# Nanobody designs against a DUF4259 domain-containing protein

A helical phenylalanine stood out in the modelled binding site of this target, a DUF4259 domain-containing protein from unclassified Bacteroidota. Around it lay aliphatic side chains, several acidic residues, an arginine and a lysine. Every verdict on binding here came from scoring the interface of a predicted structure, and nothing was measured.

Target sequence: MTNSTFSNFESETTATFTEDLIVNGYGLIAIALETIIDDAENADIISCEEALLSSEIIAAATGNPAHDFPGDLLEWMHTHIPQGSAEHANLLEMREKAADAIDNIVTNSELRELWEDTNSFSEWFDAQVALQKRILE

Starting nanobody (VHH): QVQLVESGGGLVQAGGSLRLSCAASGFTSEIRAMYWYRQAPGKEREWVAAIFWKNGFIEYADSVKGRFTISRDNAKNTVYLQMNSLKPEDTAVYYCYVTYTKPYWGQGTQVTVSA

The predicted pose of the binder on its target:
């Protein structure tokens, strides 16, 4: 039961990041991941959340979306990152970068610091490991 | 040729100790992290401990903190799990899990803790 209650999509960042993707395009996914890879220890909570949301999009692109993946984001992906497109292939090439970003977030980030002092830390941590698994499968 | 070889499982009385090993081979570059998971009969697989290669970071599930210790031998790509003060609820198949270019699981080793 405990792992089933965690969702990267429950933060307020989900709505704002989705809006940014619609306006600015899927290139924001690479930027979100590179922000964490370049400087995870100085990245703020929102940047970490954007990288995790970007990682969820990449997991969905591999065929492994979260059970609670938002319908509007799926529709956006179907329109702008259709299977067989160059955009879809570019996301699949980012799987290792997403895995690296997740590692940085769970070990050394402001978002980790937020969660480590809660009763939900173990569930949060394992959810991110499970996300990484879905990306690499 | 990627291979994970677990060893060290067995039957032990409550309060006893076991040391598990997971040896990893066939990787062409540095692995990201090694994890121990366990699965009791009829239950979902649960995370137990993690060790990260690049920064040496170590983390434990709340249920095992203070009783279990994860460590590694960098020269051998081998991870150990020292399990002390074992309880019957620790009875499970213990799996080594490695993240690299994709996920790799070991075959598991049985730990049985009798009352």
């Amino acid at each position: 039961m405990t792992n089933s209650t965690f969702s990267n999509f429950e933060s307020e960042t989900t709505a704002t990041f989705t809006e940014d993707l619609i306006v600015n395009g899927y290139g924001l996914i690479a930027i979100a991941l590179e922000t964490i890879i370049d400087d995870a220890e100085n990245a703020d909570i929102i940047s970490c959340e954007e990288a995790l949301l970007s990682s969820e999009i990449i997991a969905a692109a591999t065929g492994n979306p979260a059970h609670d993946f938002p319908g509007d984001l799926l529709e956006w992906m179907h329109t702008h990152i259709p299977q067989g497109s160059a955009e879809h292939a570019n996301l699949l090439e980012m799987r290792e970068k997403a895995a690296d970003a997740i590692d940085n977030i769970v070990t050394n980030s402001e978002l980790r610091e937020l969660w480590e002092d809660t009763n939900s830390f173990s569930e949060w941590f394992d959810a991110q490991v499970a996300l990484q698994k879905r990306i690499l499968e | 040729q990627v291979q994970l070889v677990e060893s060290g499982g067995g039957l032990v009385q409550a309060g006893g100790s076991l040391r598990l090993s997971c040896a990893a081979s066939g990787f062409t570059s540095e692995i990201r992290a090694m994890y121990w998971y366990r699965q009791a009969p009829g239950k979902e697989r649960e995370w137990v401990a993690a060790i990260f290669w690049k920064n040496g970071f170590i983390e434990y599930a709340d249920s095992v903190k203070g009783r279990f210790t994860i460590s590694r031998d960098n020269a051998k790509n081998t991870v150990y799990l020292q399990m002390n003060s074992l309880k019957p609820e620790d009875t499970a198949v213990y799996y080594c899990y490695v993240t690299y270019t994709k996920p790799y699981w070991g075959q598991g080793t049985q730990v049985t803790v009798s009352a």

Numbering is sequential along each chain and follows no antibody scheme. In the starting model, binder residues W47, A50, F52 and E59 gathered around that phenylalanine, target F125. CDR1 reached target D100, D103 and V129, while CDR3 lay near K133, L136 and E137 at the target's C-terminus. All swaps were in the binder. Each design was built on and compared with the reference, meaning the best design up to that point, initially the starting nanobody.

Design 1. R32L in CDR1 was paired with T101W in CDR3. R32 had formed salt bridges with target D100 and D103, while T101 had only grazed target E96 and L136. The pair was predicted to be severely damaging and was dropped. The nanobody could not be placed reliably on the target. Losing a positive charge beside the aspartates was a plausible cause, although the bulky tryptophan could also have contributed.

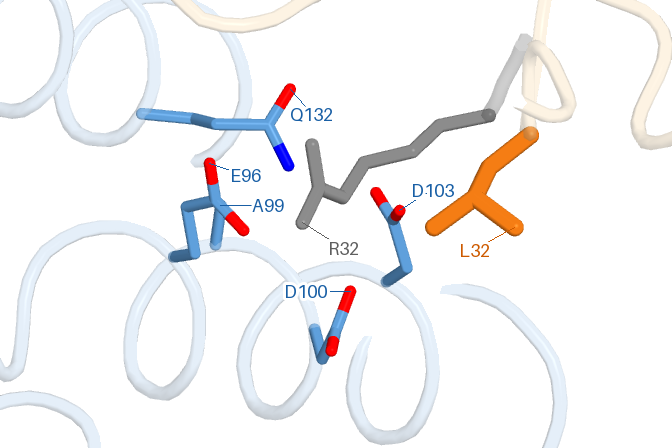
R32L is laid onto the reference pose, with the old side chain in gray, the new one in orange and target E96, A99, D100, D103 and Q132 in blue. Throughout, dashed lines are the polar contacts of just the one model drawn; the text counts only contacts that most of the models share.

Design 2. The swaps were F52W in CDR2 and T99E in CDR3. F52 had rested against target D103, V106, T107 and F125, and T99 had made slight contact with target Q132. This was a far poorer predicted binder, and the reference stood. No trustworthy pose emerged. Tryptophan may have been too large for the space, or glutamate unwelcome near an acidic surface, but the effects could not be separated.

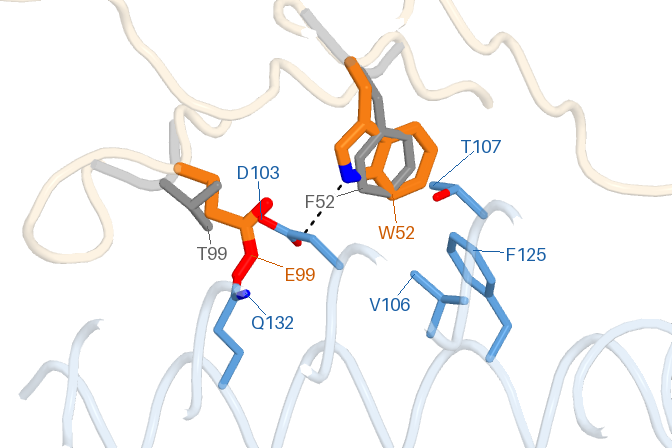
F52W and T99E are shown with target D103, V106, T107, F125 and Q132.

Design 3. Both swaps, R32D and Y35V, fell in CDR1, where R32 had paired with target D100 and D103 and Y35 had leaned on target V129. They were predicted to be highly damaging and were discarded. The model settled on no dependable arrangement. An aspartate would probably repel the target's carboxylates, and the shorter valine might fail to reach V129.

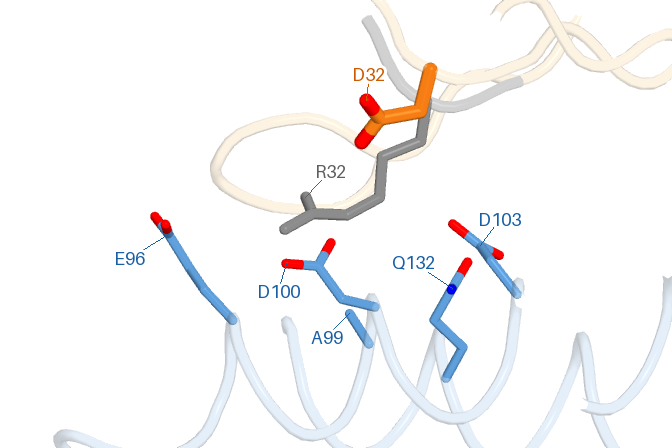
R32D is overlaid on the reference pose near target E96, D100 and D103.

Design 4. R32L was made alone, replacing the arginine that bridged to target D100 and D103. The result was a much poorer predicted binder and was not kept. With no reliable pose here either, this swap was sufficient for the kind of loss seen in design 1. Leucine offers hydrocarbon but neither charge nor side-chain hydrogen bonds, which suggested that the site depended on arginine's charged tip.

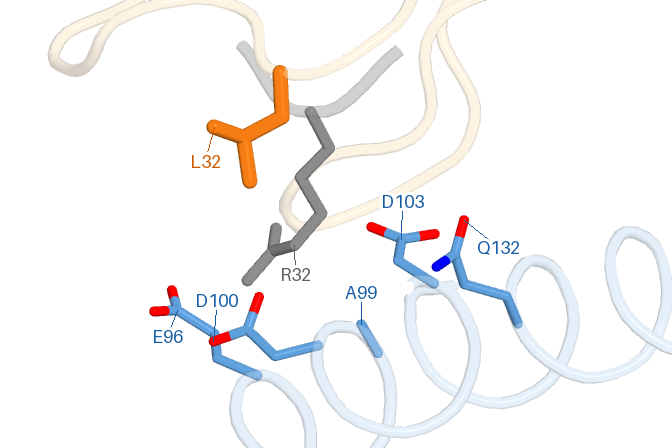
R32L is superimposed on the reference pose beside target A99, D100 and D103.

Design 5. R32H put an imidazole ring in place of the group that paired with target D100 and D103. The swap was predicted to be very damaging, so arginine stayed. The binder's placement was uncertain. Histidine can form hydrogen bonds but is shorter and mostly uncharged at neutral pH, so polarity alone appeared insufficient.

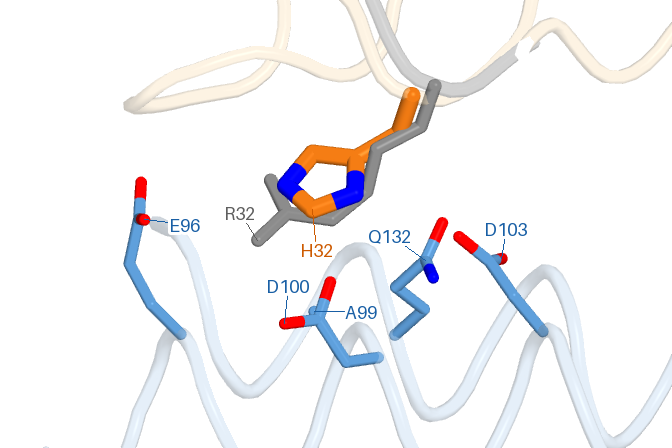
R32H is shown with target E96, A99, D100, D103 and Q132.

Design 6. Tyrosines entered CDR1 and CDR2 through R32Y and F57Y. R32 had engaged target D100 and D103, and F57 had lain against target T107 and R112. A far poorer predicted binder resulted, and neither swap was retained. There was no credible pose to inspect. Removal of the arginine's charge was the likeliest explanation, leaving the effect of F57Y unknown.

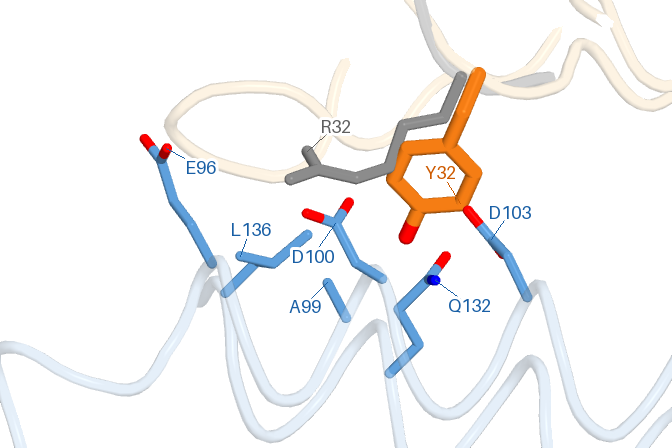
R32Y is laid onto the reference pose near target E96, D100, D103 and L136.

Design 7. T101M and P103V changed CDR3. T101 had been at the edge of contact with target E96 and L136, and P103 had sat against target K133, L136 and E137. Together they were predicted to be strongly advantageous, and this design became the reference. M101 still only brushed the same residues, while V103 kept K133 and L136 but not E137. The contacts did not explain so large a gain. Replacing proline may have let the loop settle better while preserving a small hydrophobic side chain, but neither swap was tested alone.

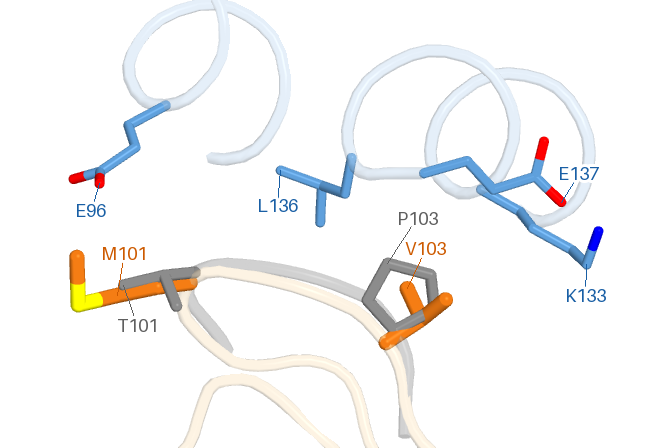
P103V and T101M are shown with target E96, K133, L136 and E137.

Design 8. F57V in CDR2 was combined with M101K in CDR3. F57 had contacted target T107 and R112, whereas M101 had skimmed target E96 and L136. This was a better predicted binder, and both swaps were carried forward. V57 kept only T107, and K101 now lay against E96. Binder R32 gained a salt bridge to E96, which left it paired with target E96 and D100 and resting on A99. Binder Y35 reached target F125, while binder D62 lost a backbone hydrogen bond to target S122. Extra positive charge near the acidic patch may have helped, though the credit could not be divided between the swaps.

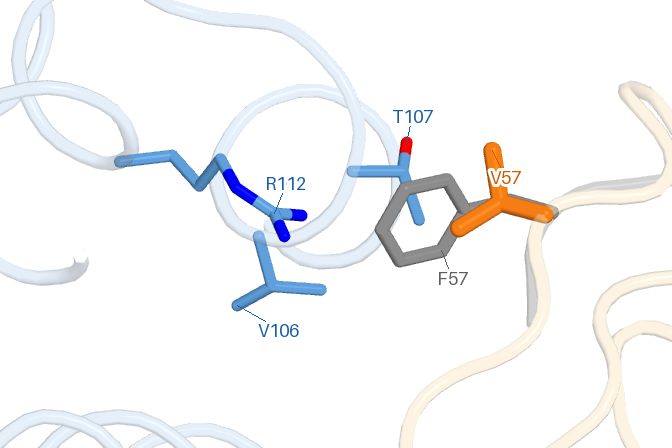
F57V is shown beside target V106, T107 and R112.

Design 9. R32K and Y35F were made in CDR1. R32 had bridged to target E96 and D100 and touched A99, and Y35 had covered target F125 and V129. The combination was predicted to be heavily damaging and was set aside. The pose shifted, with K32 bridging only to D100 and F35 keeping only V129. Target D126 took a hydrogen bond from binder W47 instead of Y37, and binder A50 left F125. New contacts, from binder D62 to target S122 and binder Y97 to target K133, did not compensate. Lysine may be less able than the broad guanidinium group to span neighbouring carboxylates, though the missing tyrosine hydroxyl could also have mattered.

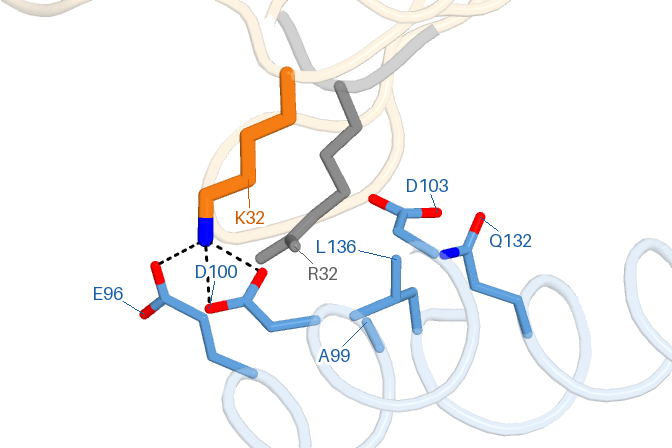
R32K is shown among target E96, A99, D100 and D103.

Design 10. N55H replaced a CDR2 asparagine that had been hydrogen-bonded to target T107. It gave a much poorer predicted binder, and N55 was retained. Histidine made only marginal contact with T107, and binder W47 and A50 lost their packing against target S122 and F125, respectively. The ring probably could not reproduce the small amide's hydrogen-bond geometry, and the disturbance seemed to spread across the interface.

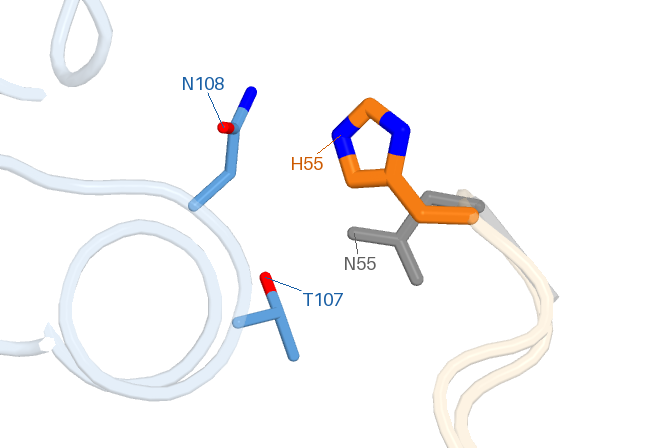
N55H is shown next to target T107 and N108.

Design 11. R32W placed a large aromatic side chain where arginine had met target E96, A99 and D100. This was predicted to be severely damaging, leaving the reference unchanged. No binding geometry could be assigned with confidence. Bulk apparently did not substitute for a flexible, positively charged side chain among these carboxylates.

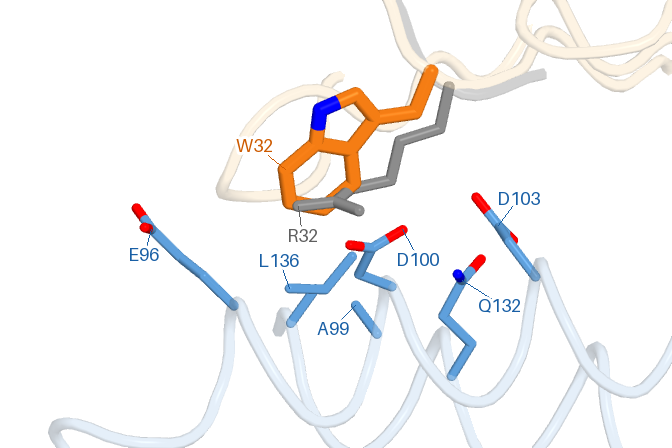
R32W is shown with target E96, A99, D100, D103, Q132 and L136.

Design 12. R32Y was joined by Y97Q in CDR3. R32 had formed salt bridges with target E96 and D100, while Y97 had lightly touched target V129 and K133. The design was a far poorer predicted binder and went no further. Its position on the target was unresolved. The loss of arginine could have accounted for that, so little was learned about glutamine at position 97.

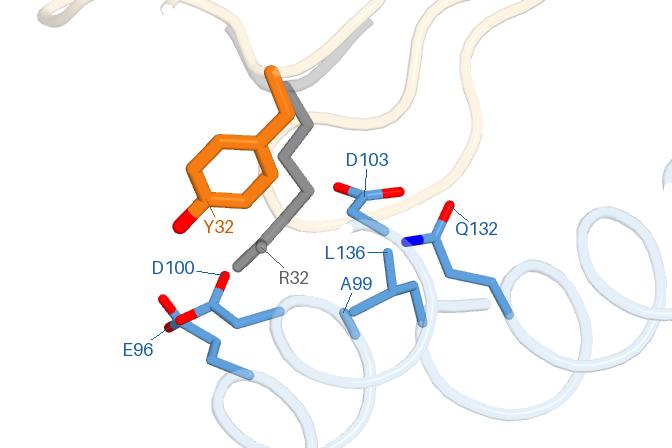
R32Y is overlaid on the reference pose beside target E96, A99 and D100.

Design 13. Y100S exchanged a CDR3 tyrosine, which had made only glancing contact with target L136, for serine. The swap was predicted to be advantageous and entered the reference. S100 was just as peripheral, but binder D62 regained its backbone hydrogen bond to target S122. Local contacts offered no explanation. Removing a large, little-used ring may have allowed the loop or the whole domain to sit slightly differently.

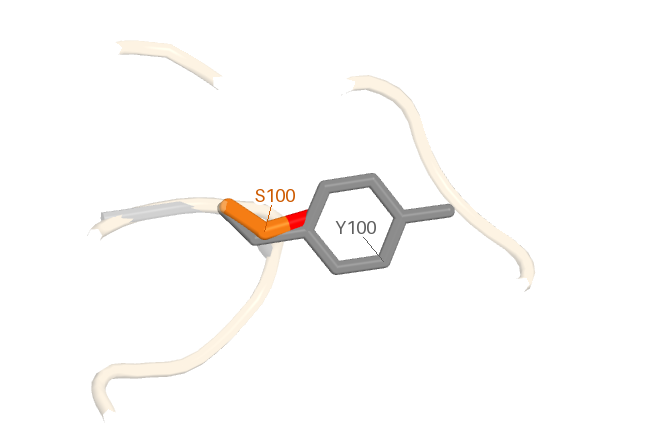
Y100S is shown with no target residue near enough to be drawn.

Design 14. Y97M and V103L altered CDR3. In the reference, Y97 had rested on target M1 and V129, and V103 on target K133 and L136. The outcome was a much poorer predicted binder, and both swaps were dropped. M97 contacted K133 instead, L103 added target E137, and binder T99 reached L136. However, binder Y35 came away from target F125, and framework Y37 lost both M1 and its hydrogen bond to target D126. Contact near the target's C-terminus seemed to have been gained at the expense of more valuable central interactions.

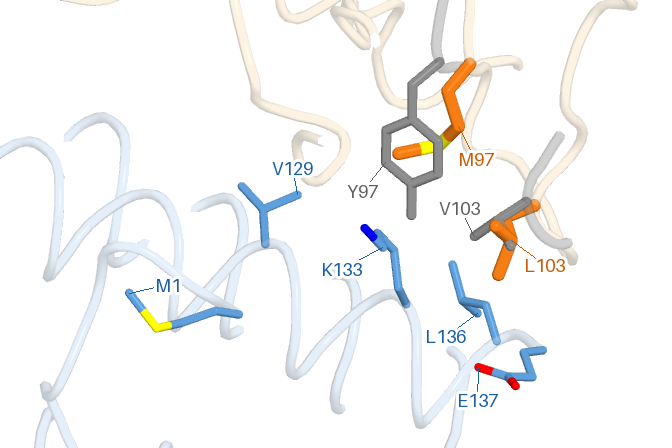
V103L and Y97M are shown with target M1, V129, K133, L136 and E137.

Design 15. K102F and V103Q changed adjacent CDR3 residues. K102 had scarcely reached target L136, while V103 had nestled against target K133 and L136. The pair was predicted to be highly damaging and was not adopted. F102 remained marginal, and Q103 hydrogen-bonded to the backbone of K133 while keeping L136. Binder K101 gained a salt bridge to target E96, and binder T99 met L136. As in design 14, though, binder Y35 lost target F125, and binder Y37 lost target M1 and D126. A longer side chain at position 103 may have unseated this region in both designs, but each carried a second swap.

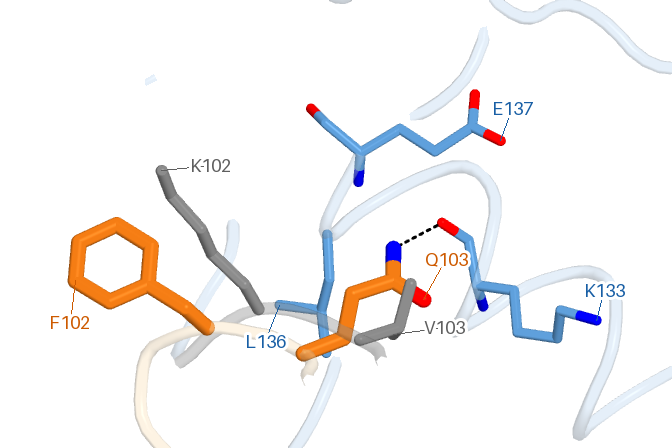
V103Q and K102F are shown near target K133, L136 and E137.

Design 16. Y97W enlarged the CDR3 aromatic residue that had lain against target M1 and V129. It made a far poorer predicted binder, so tyrosine stayed. W97 contacted target K133 instead, and binder Y37 and W105 both lost M1. New salt bridges, from binder R32 to target D103 and binder K101 to target E96, did not offset the change. Tyrosine's particular shape probably suited the packing around the target's N-terminus, which methionine had also failed to preserve.

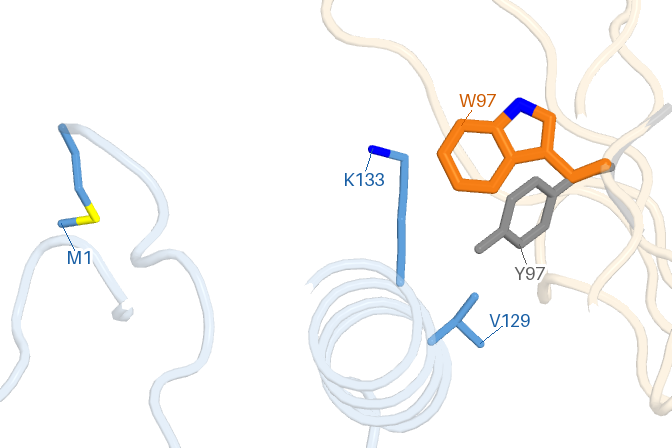
Y97W is shown with target M1, V129 and K133.

Design 17. R32Y was combined with A50Y in CDR2. R32 had engaged target E96, A99 and D100, and the methyl group of A50 had touched target F125. These swaps were predicted to be very damaging and were discarded. No convincing complex was obtained. The missing arginine was again a likely cause, and a tyrosine in alanine's small space might have added crowding.

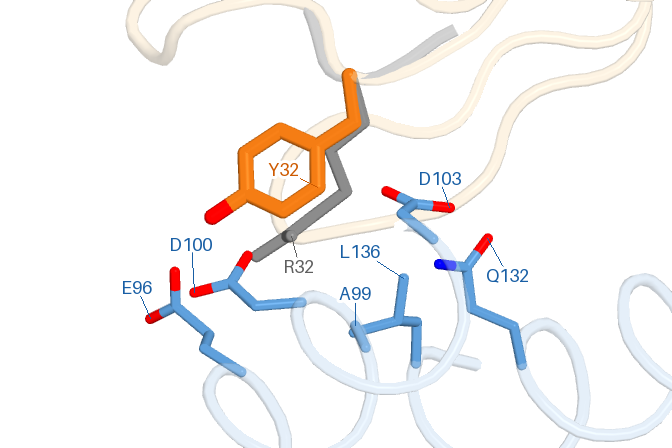
R32Y is superimposed on the reference pose near target E96, A99, D100 and D103.

Design 18. F52M and Y97K replaced aromatic residues in CDR2 and CDR3. F52 had fitted against target D103, V106, T107 and F125, and Y97 against target M1 and V129. This was a much poorer predicted binder, and the reference held. The pose was too uncertain to read contacts from. Methionine may have lacked the ring's flat packing surface, or lysine may have suited its hydrophobic neighbours poorly.

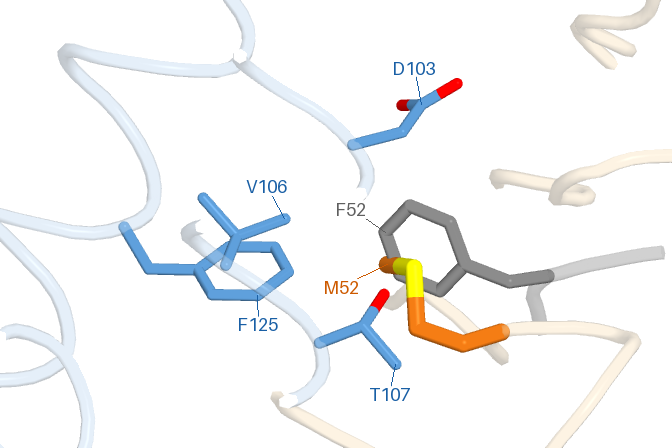
F52M is shown with target D103, V106, T107 and F125.

Design 13 was the best overall and a far better predicted binder than the starting nanobody, with a confidently modelled interface. It differed from the start by F57V, Y100S, T101K (by way of methionine) and P103V.

Final sequence: QVQLVESGGGLVQAGGSLRLSCAASGFTSEIRAMYWYRQAPGKEREWVAAIFWKNGVIEYADSVKGRFTISRDNAKNTVYLQMNSLKPEDTAVYYCYVTSKKVYWGQGTQVTVSA

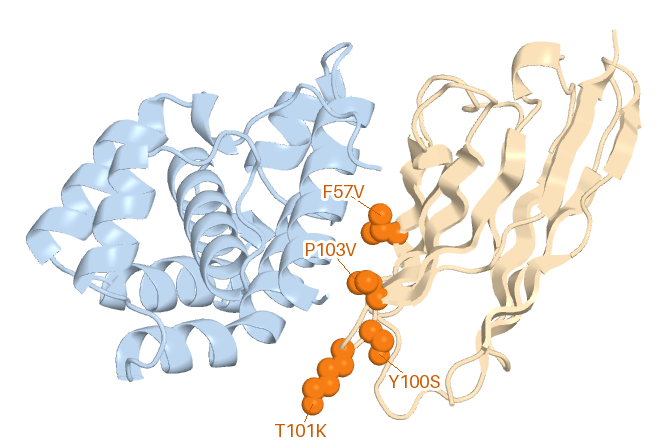
The whole final complex is shown with the target in pale blue, the binder in pale orange and the side chains that differ from the start as orange spheres.

The predictions favored, most consistently, an arginine at binder position 32 facing the acidic patch of target E96, D100 and D103. Leucine, histidine and tryptophan were each damaging alone, and no design with lysine, aspartate or tyrosine there held up. Single swaps also supported a small hydrogen-bonding amide at position 55 for target T107, and tyrosine over tryptophan at position 97 for target M1 and V129.

Around target F125, the favored designs kept binder Y35, W47 and F52 as aromatics and A50 small. Binder Y37 hydrogen-bonded to target D126, and binder E59 paired with target R112. None of these positions was varied alone, so their roles rested mainly on the modelled contacts.

Room for predicted improvement lay at the edges, with serine at binder position 100 and, as parts of paired swaps, valine at 57 and 103 and lysine at 101. The predictions argued against replacing R32, putting larger side chains at 55 or 97, or accepting new peripheral contacts at the cost of those with target M1, F125 and D126.